The starting design is a 63-residue minibinder of three helices, which lays its second helix across methylmalonyl-CoA epimerase from the Terrabacteria group.

Target sequence: MADRPGRGWPAELELRLHHIAVVVADLDRALAQYLDLGFSPPERFDVPEQQVRVVVFAAGPGYVELIQPTDEAGPIARYLRKRGEGMHHVAYQVTDLERALAVLSAAGARLIDERGRRGVHDWRIAFIHPESCAGVLTELVEVPS

Starting design: MKTKKELKAEKLIEKYGKKLEKKYKKKGDEEKLPKELSAFLVEAALAMLFGEDIEEFIEDYFS

This is the structural model for those sequences.
């Protein structure tokens, strides 16, 4: 059974969209805007250790996350103060993070994280520098099969 | 092509990343380094992307 998608990608990477993260100033307002676009009702949750509140919409194979800071501290609040609302990062899932990082590094990608680390929900993650991603802060998320 | 200003900022970011690494090795807290270094480098990359004064960013980040 040939069930390895992404023939045009290195087979061992199998990058798939996981989520897009958008920083918002007012989560309820942004929620209404996204519902008007036709998204199904989302899930909400707090992430107190990062001083944010999050709304997650399913969007085909992946998700759209709207992120509002809950106080003036932390990187999301800083992003909002300095840059306003907008896309913060995109995330792709991989099945083998260390292999993906090695392949990307060998191809000349500039990595922020050279090795995987624990991220939200204890997933292993790593960021790629936006210089290597057309100016987009990009995250890889290891999602076990 | 990177400007001289961008290259100077990149070298400063690298310098402070190494200082952070030495700080955690000296404290015996090396297990925290991947998260702490990543957080700094992500914020530094965003600061560069959005044209912030990197010296001010670094001073603020480590204050």
């Amino acid at each position: 059974m040939a069930d390895r998608p992404g023939r045009g990608w290195p087979a061992e990477l199998e990058l798939r969209l996981h989520h897009i993260a958008v920083v918002v100033a007012d989560l309820d307002r942004a929620l209404a805007q996204y519902l008007d676009l036709g998204f199904s009702p989302p899930e909400r949750f707090d992430v107190p250790e990062q001083q944010v509140r999050v709304v997650v919409f399913a969007a085909g194979p992946g998700y759209v996350e709207l992120i509002q800071p809950t106080d003036e501290a932390g990187p999301i609040a800083r992003y909002l103060r300095k840059r306003g609302e907008g896309m913060h990062h995109v995330a792709y899932q991989v099945t083998d993070l260390e292999r993906a990082l090695a392949v990307l590094s060998a191809a000349g990608a500039r990595l922020i994280d050279e090795r995987g680390r624990r991220g939200v929900h204890d997933w292993r993650i790593a960021f790629i520098h936006p210089e290597s991603c057309a100016g987009v802060l990009t995250e890889l998320v290891e999602v076990p099969s | 092509m990177k400007t001289k200003k961008e290259l100077k900022a990149e070298k400063l970011i690298e310098k402070y990343g190494k200082k952070l690494e030495k700080k955690y090795k000296k404290k015996g807290d090396e297990e925290k380094l991947p998260k702490e270094l990543s957080a700094f480098l992500v914020e530094a990359a965003l600061a560069m992307l959005f044209g912030e004064d990197i010296e001010e960013f670094i001073e603020d980040y480590f204050s």

At the centre, the binder's V42 and L46 rest on a largely hydrophobic target surface formed by Y79, H88, I112, F127 and L137. Target arginines surround it: the binder's E10 pairs with R110, its S38 hydrogen-bonds to R117 as well as D113, and its E52 pairs with R78 and R83. All structures and binding effects here are predictions from computer models, not measurements. Each trial edits the parent sequence, the best design up to that point.

What is the predicted consequence of V42E+F50L+E52I+D60I for target engagement? Probably much weaker engagement, so the starting design stays. The variant cannot be placed reliably, leaving only the old contacts to reason from. V42E puts a charge where valine meets the target's I112, F127 and L137, and E52I removes the acid paired with target R78 and R83. Either could be costly, but the trial does not separate the four edits.

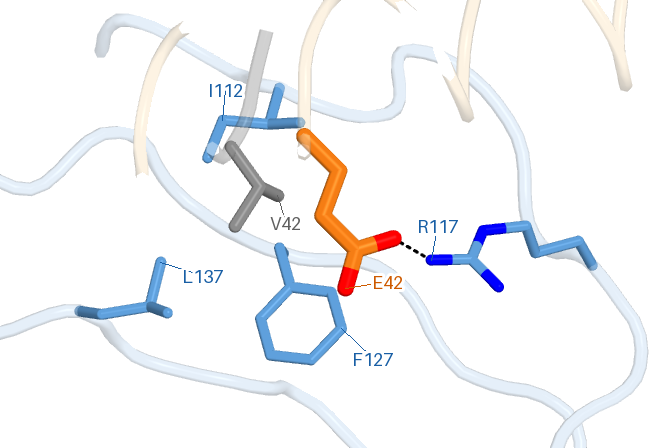
V42E near target I112, F127 and L137, with the old side chain in gray, the new one in orange and target residues in blue. These views use one predicted model apiece and draw its polar contacts as dashes; the discussion ignores those that don't recur across predictions.

Is F50M a gain-of-affinity edit? No, predicted affinity is about the same, and the edit is not kept. On the binder's second helix, methionine lies against the target's R83 just as phenylalanine does, which suggests that this contact does not need an aromatic ring.

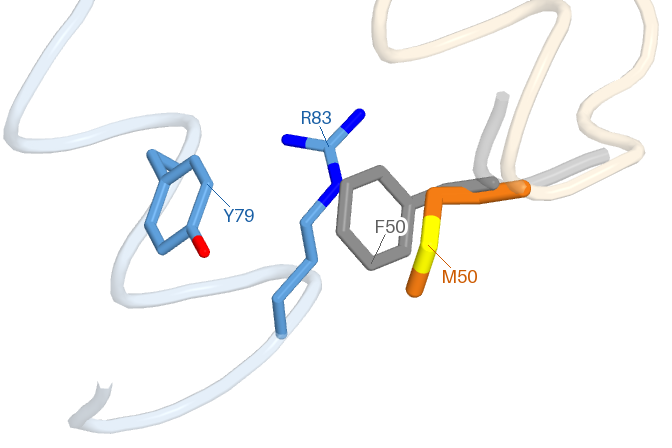
F50M beside target Y79 and R83.

Is P34Q a good or a bad idea for binding? A good one: predicted affinity rises, and P34Q enters the parent sequence. Proline, on the second helix, only grazes the target's D113 and R117. Glutamine rests against R117 and hydrogen-bonds to the target backbone at R115 and G116. Its long side chain and terminal amide probably supply reach and bonding that proline lacks, and losing a proline may also ease the helix.

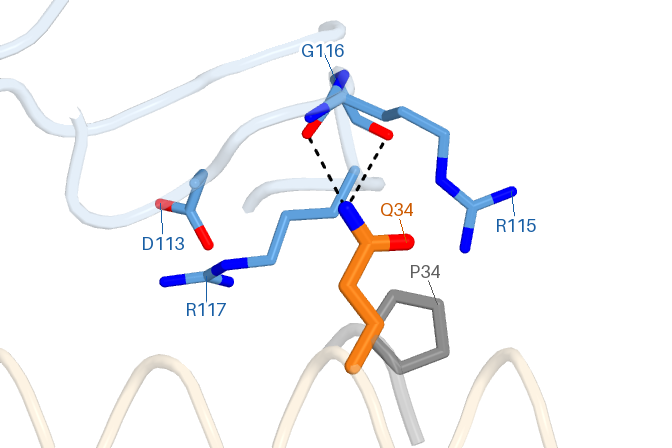
P34Q with target D113, R115, G116 and R117.

Does E43L+L46F+E52Q+F57L hurt binding? Yes, predicted binding suffers badly, and the edits are dropped. No dependable bound arrangement emerges. L46F enlarges a side chain fitted against the target's Y79, H88 and L137, while E52Q neutralizes the partner of target R78 and R83. The other edits alter residues resting on target P75 and R78. Crowding and lost charge pairing are both plausible causes.

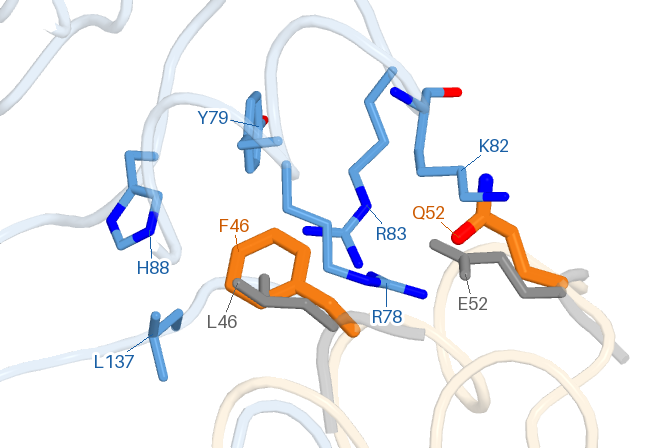
L46F+E52Q laid onto the earlier design's pose, with target R78, Y79, R83, H88 and L137.

Is the variant with E43L alone a stronger or weaker binder than the parent sequence? Much weaker, by prediction, so the binder keeps E43. This second-helix glutamate lies against the target's P75. Leucine touches both P75 and R78, but the binder shifts, and its Q34 loses the hydrogen bond to the target's R115 backbone. An acid may suit these arginine-rich surroundings better, and an added local contact need not make up for a disturbed pose.

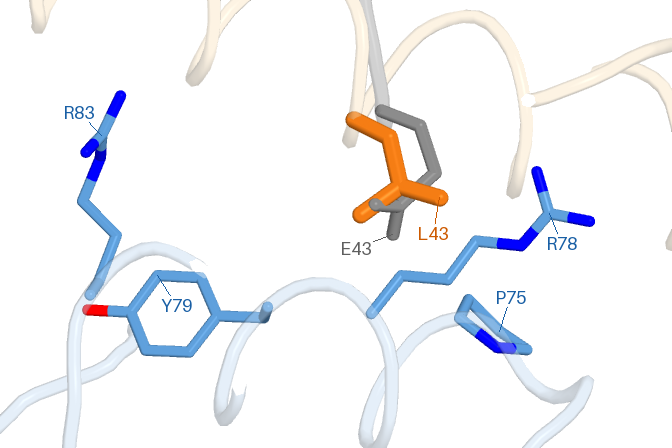
E43L among target P75, R78, Y79 and R83.

What should L46G do to target engagement? It is predicted to weaken it greatly, and is discarded. Glycine's backbone hydrogen-bonds to the target's R83, but leucine's packing against Y79, H88 and L137 is gone. The binder's F50 also loses touch with target Y79, and its E52 with target K82. Removing the side chain probably leaves a hollow in the interface, and glycine may loosen the helix too.

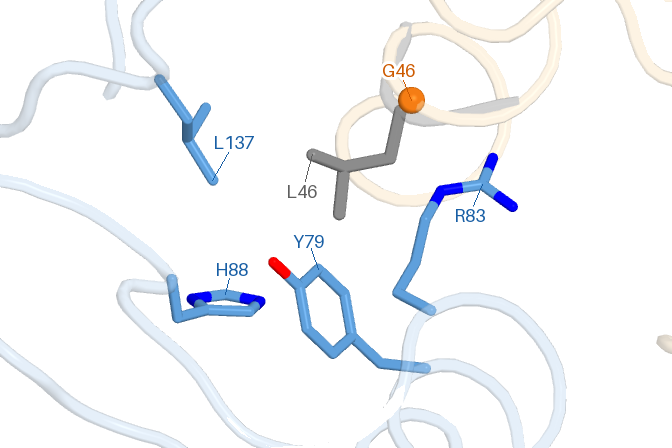
L46G facing target Y79, R83, H88 and L137.

Does E10W bring a gain in affinity? No, it lowers predicted affinity and is not kept. On the binder's first helix, E10 forms a salt bridge with the target's R110, though it also sits near the like-charged E131. Tryptophan instead leans on target R110 and H129, while the binder's V42 loses contact with target L137. The ring's packing apparently does not repay those losses.

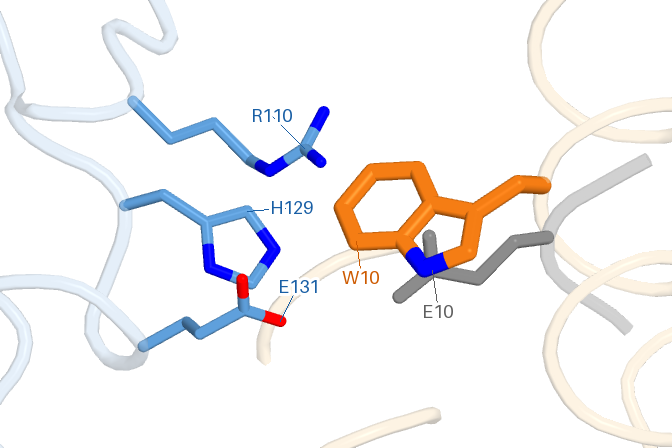
E10W near target R110, H129 and E131.

Good idea or bad for binding: V42I+L49Q+F50N+D60E? Good, as computed affinity rises, and all four edits join P34Q in the parent sequence. The binder's I42 keeps valine's contacts with target I112, F127 and L137 while offering one more carbon. Further along the helix, Q49 replaces simple packing on target G135 with hydrogen bonds to its backbone and to R83. The binder's N50 gives up target Y79, stays against R83 and hydrogen-bonds to the K82 backbone.

On the third helix, the longer E60 pairs with target R81 as well as R78, and the binder's L46 gains a backbone hydrogen bond to target R83. Polar side chains seem to suit this rim of arginines and accessible backbone, although no single edit can be credited.

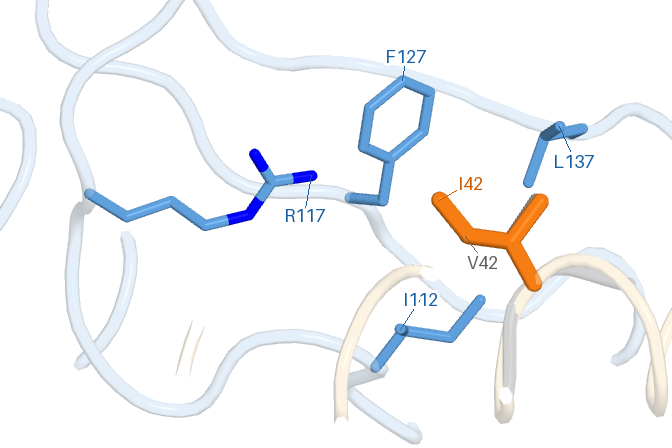
V42I with target I112, R117, F127 and L137.

Does E10Q+E30Q+E31Y+Q34W harm binding? Yes, the predicted harm is large, and the parent sequence stands. The model finds no convincing placement. The edits remove the binder's acids paired with target R110 and R118, along with the amide that bonds to the R115 and G116 backbone; the binder's E30 has no steady contact to lose. Giving up several polar anchors at once is a likely explanation.

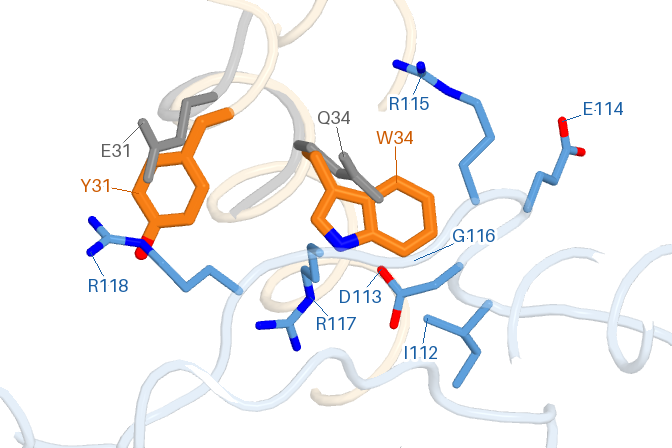
Q34W+E31Y laid onto the earlier design's pose, near target R115, G116, R117 and R118.

Does the L20V variant bind more strongly or more weakly than the parent sequence? Neither: it is predicted to be about on par, and is not adopted. This first-helix position makes no lasting contact with the target as leucine or valine, so shortening it plausibly leaves the interface alone.

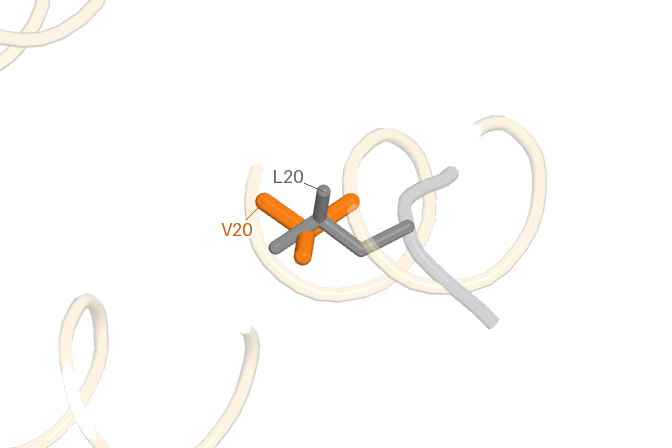
L20V, with no target residue close enough to be drawn.

How is L41I+A45F+F57Q+E60K expected to affect engagement? Probably far weaker engagement, so none of it carries forward. The variant's position on the target is uncertain. In the parent sequence, the small A45 sits against target H129 and P130, where phenylalanine may not fit. E60K turns a partner of target R78 and R81 into a like charge, and F57Q removes a ring lying on R78. The binder's L41 only brushes target I112, but no edit's share is isolated.

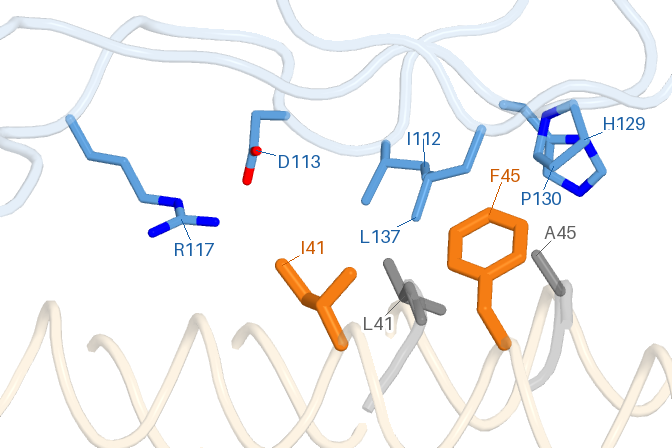
A45F+L41I near target I112, H129, P130 and L137.

Is E31D+Q34W+E43V+E52Y a gain-of-affinity combination? No, modelled affinity falls sharply, and it is set aside. With no trustworthy pose, the causes are inferred. Q34W removes the amide that bonds to the target backbone, E52Y removes the charge paired with target R78, and E31D shortens the reach toward target R118. E43V also makes the binder's position 43 hydrophobic, as the unfavorable E43L does.

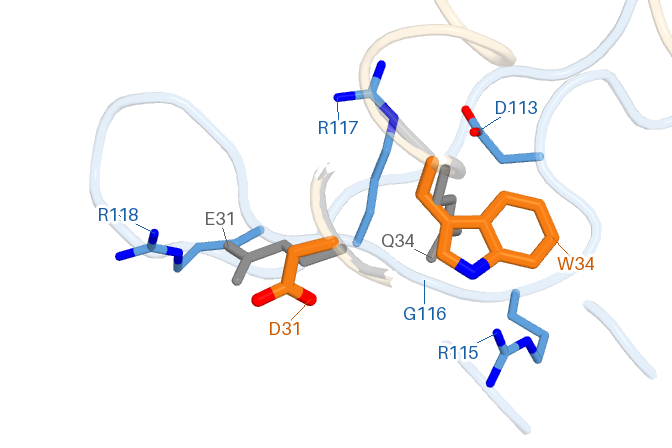
Q34W+E31D laid onto the earlier design's pose, with target R115, G116, R117 and R118.

Is E10D a good or a bad move for binding? Neither, really. Predicted binding holds steady, and the binder keeps E10. Aspartate preserves the salt bridge to target R110 and remains near E131. Elsewhere the binder's L41 settles against target I112, while its E60 loses the bridge to target R81. Set beside E10W, this suggests that charge matters more here than exact length.

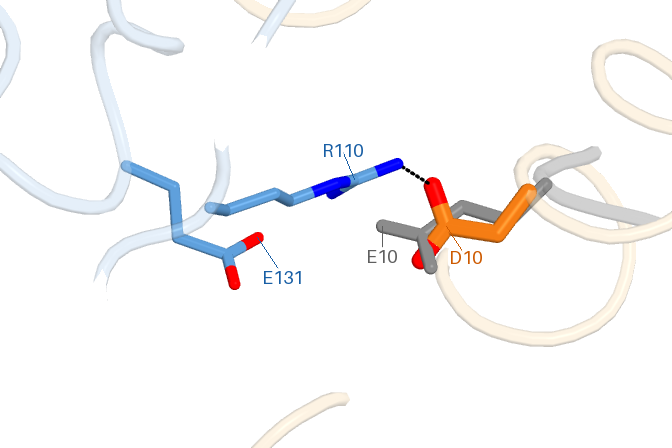
E10D beside target R110 and E131.

Does I42Y hurt binding? Yes, severely in the prediction, so isoleucine stays. Tyrosine touches the same target residues, I112, F127 and L137. The binder even gains contacts, from L41 to target I112, E43 to target R78 and Q49 to target G135, although its Q34 loses the bond to the target's R115 backbone. These contacts hardly explain so large a drop; perhaps a bulky ring with a hydroxyl fits the hydrophobic patch poorly.

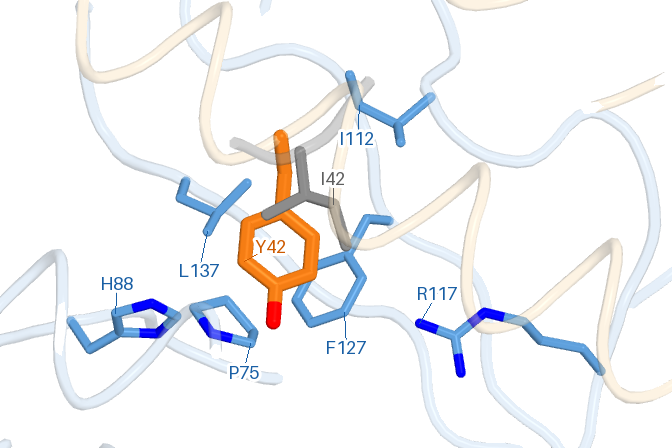
I42Y among target H88, I112, R117, F127 and L137.

Is K2N+K35Q+S38W+E43F a stronger or weaker binder than the parent sequence? It is computed to be far weaker and is dropped. No clear binding mode is found. S38W puts a large ring where the binder's small serine hydrogen-bonds to target D113 and R117. K2N removes the charge paired with target E131, and E43F again replaces the acid beside target P75. Any of these could contribute, whereas the binder's K35 has little contact to lose.

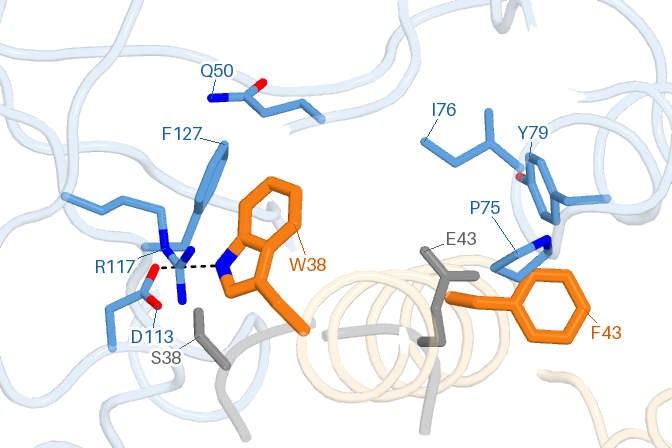
S38W+E43F with target P75, Y79, D113, R117 and F127.

What follows for target engagement from E6Q+Q34D+Q49L+N50F? Much weaker engagement is predicted, and the parent sequence is unchanged. The binder's D34 forms a salt bridge with target R115 but gives up glutamine's backbone bonds and its packing on R117. Binder positions 49 and 50 revert to their starting residues, touching target G135 and R83 without hydrogen bonds. Position 6 stays out of steady contact, and the binder's E60 gains a bridge to target K82. The new charge pairs seem a poor exchange for the lost hydrogen bonds.

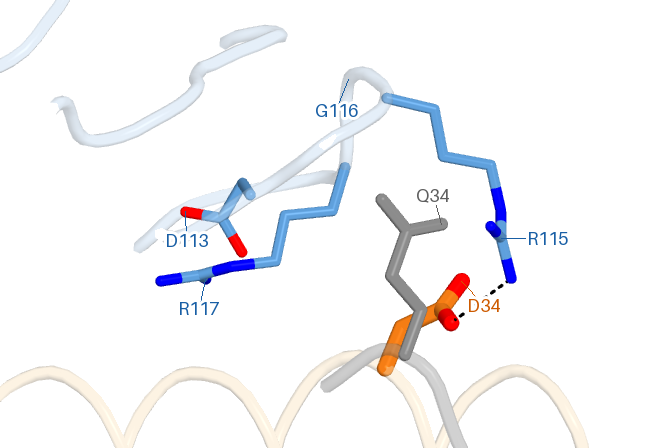
Q34D with target D113, R115, G116 and R117.

Does E10N+I42M+Q49T+E60W gain affinity? No, predicted affinity declines, and the edits are not kept. The binder's M42 retains its hydrophobic partners, but N10 offers target R110 a hydrogen bond in place of a salt bridge, and the shorter T49 scarcely reaches target R83 and G135. The binder's W60 trades salt bridges for packing on target G74, P75 and R78, and its L46 loses the backbone bond to target R83. Gains elsewhere, including a bridge from binder E56 to target K82, apparently fall short of compensating.

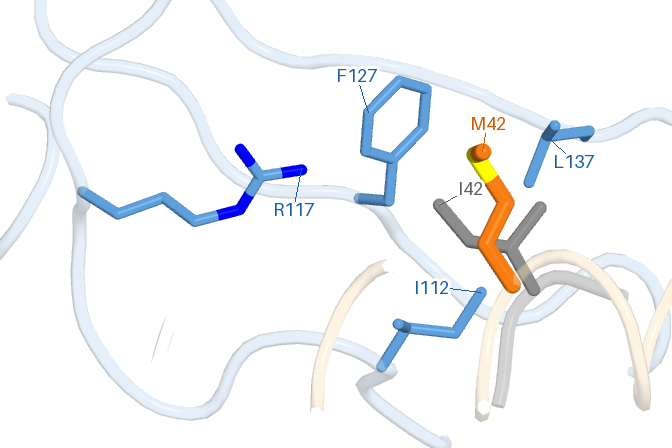
I42M facing target I112, R117, F127 and L137.

Is K35N a good or a bad idea for binding? Neither, since modelled binding hardly moves, and lysine stays. On the second helix, lysine only skims the target's R117, and asparagine is similarly marginal beside R117 and R118. A new salt bridge from binder E60 to target K82 brings no evident benefit.

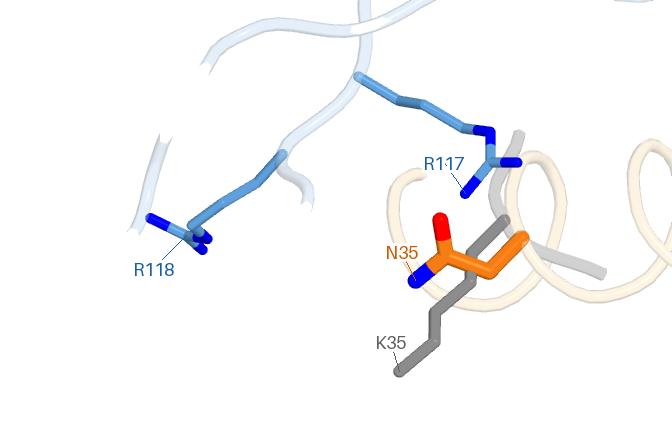
K35N near target R117 and R118.

The best design overall carries P34Q+V42I+L49Q+F50N+D60E. It is predicted to bind far better than the starting design, with a confidently modelled interface.

Final design: MKTKKELKAEKLIEKYGKKLEKKYKKKGDEEKLQKELSAFLIEAALAMQNGEDIEEFIEEYFS

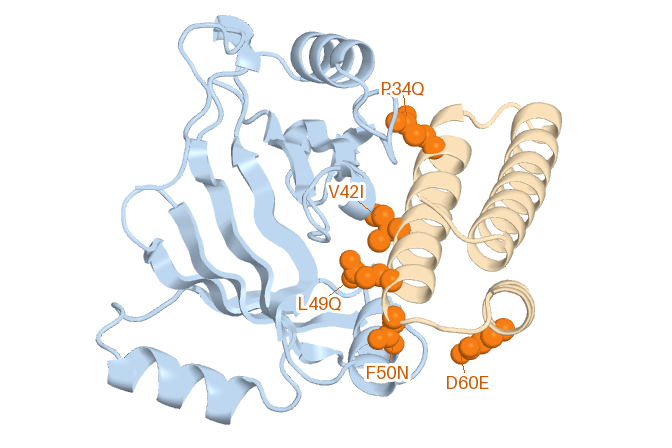
The whole final complex, with the target in pale blue, the binder in pale orange and side chains that differ from the start as orange spheres.

Against this target, the predictions favor a helix with a hydrophobic centre and polar flanks. The centre takes medium aliphatic side chains: isoleucine or valine at binder position 42 against target I112, F127 and L137, and leucine at 46 against target Y79 and L137. The binder's small S38 and A45 sit close to the target, though bulky replacements appear only in combination with other edits.

On the flanks, the predictions favor amides that reach the target backbone: binder Q34 to R115 and G116, Q49 to G135, and N50 to K82, the latter two supported only as part of a group. Acids at binder positions 10, 31, 52 and 60 meet the surrounding arginines, and glutamate is preferred at 43. The clearest things to avoid are tyrosine at 42, leucine at 43, glycine at 46 and, less severely, tryptophan at 10, along with combinations that strip away several polar anchors at once.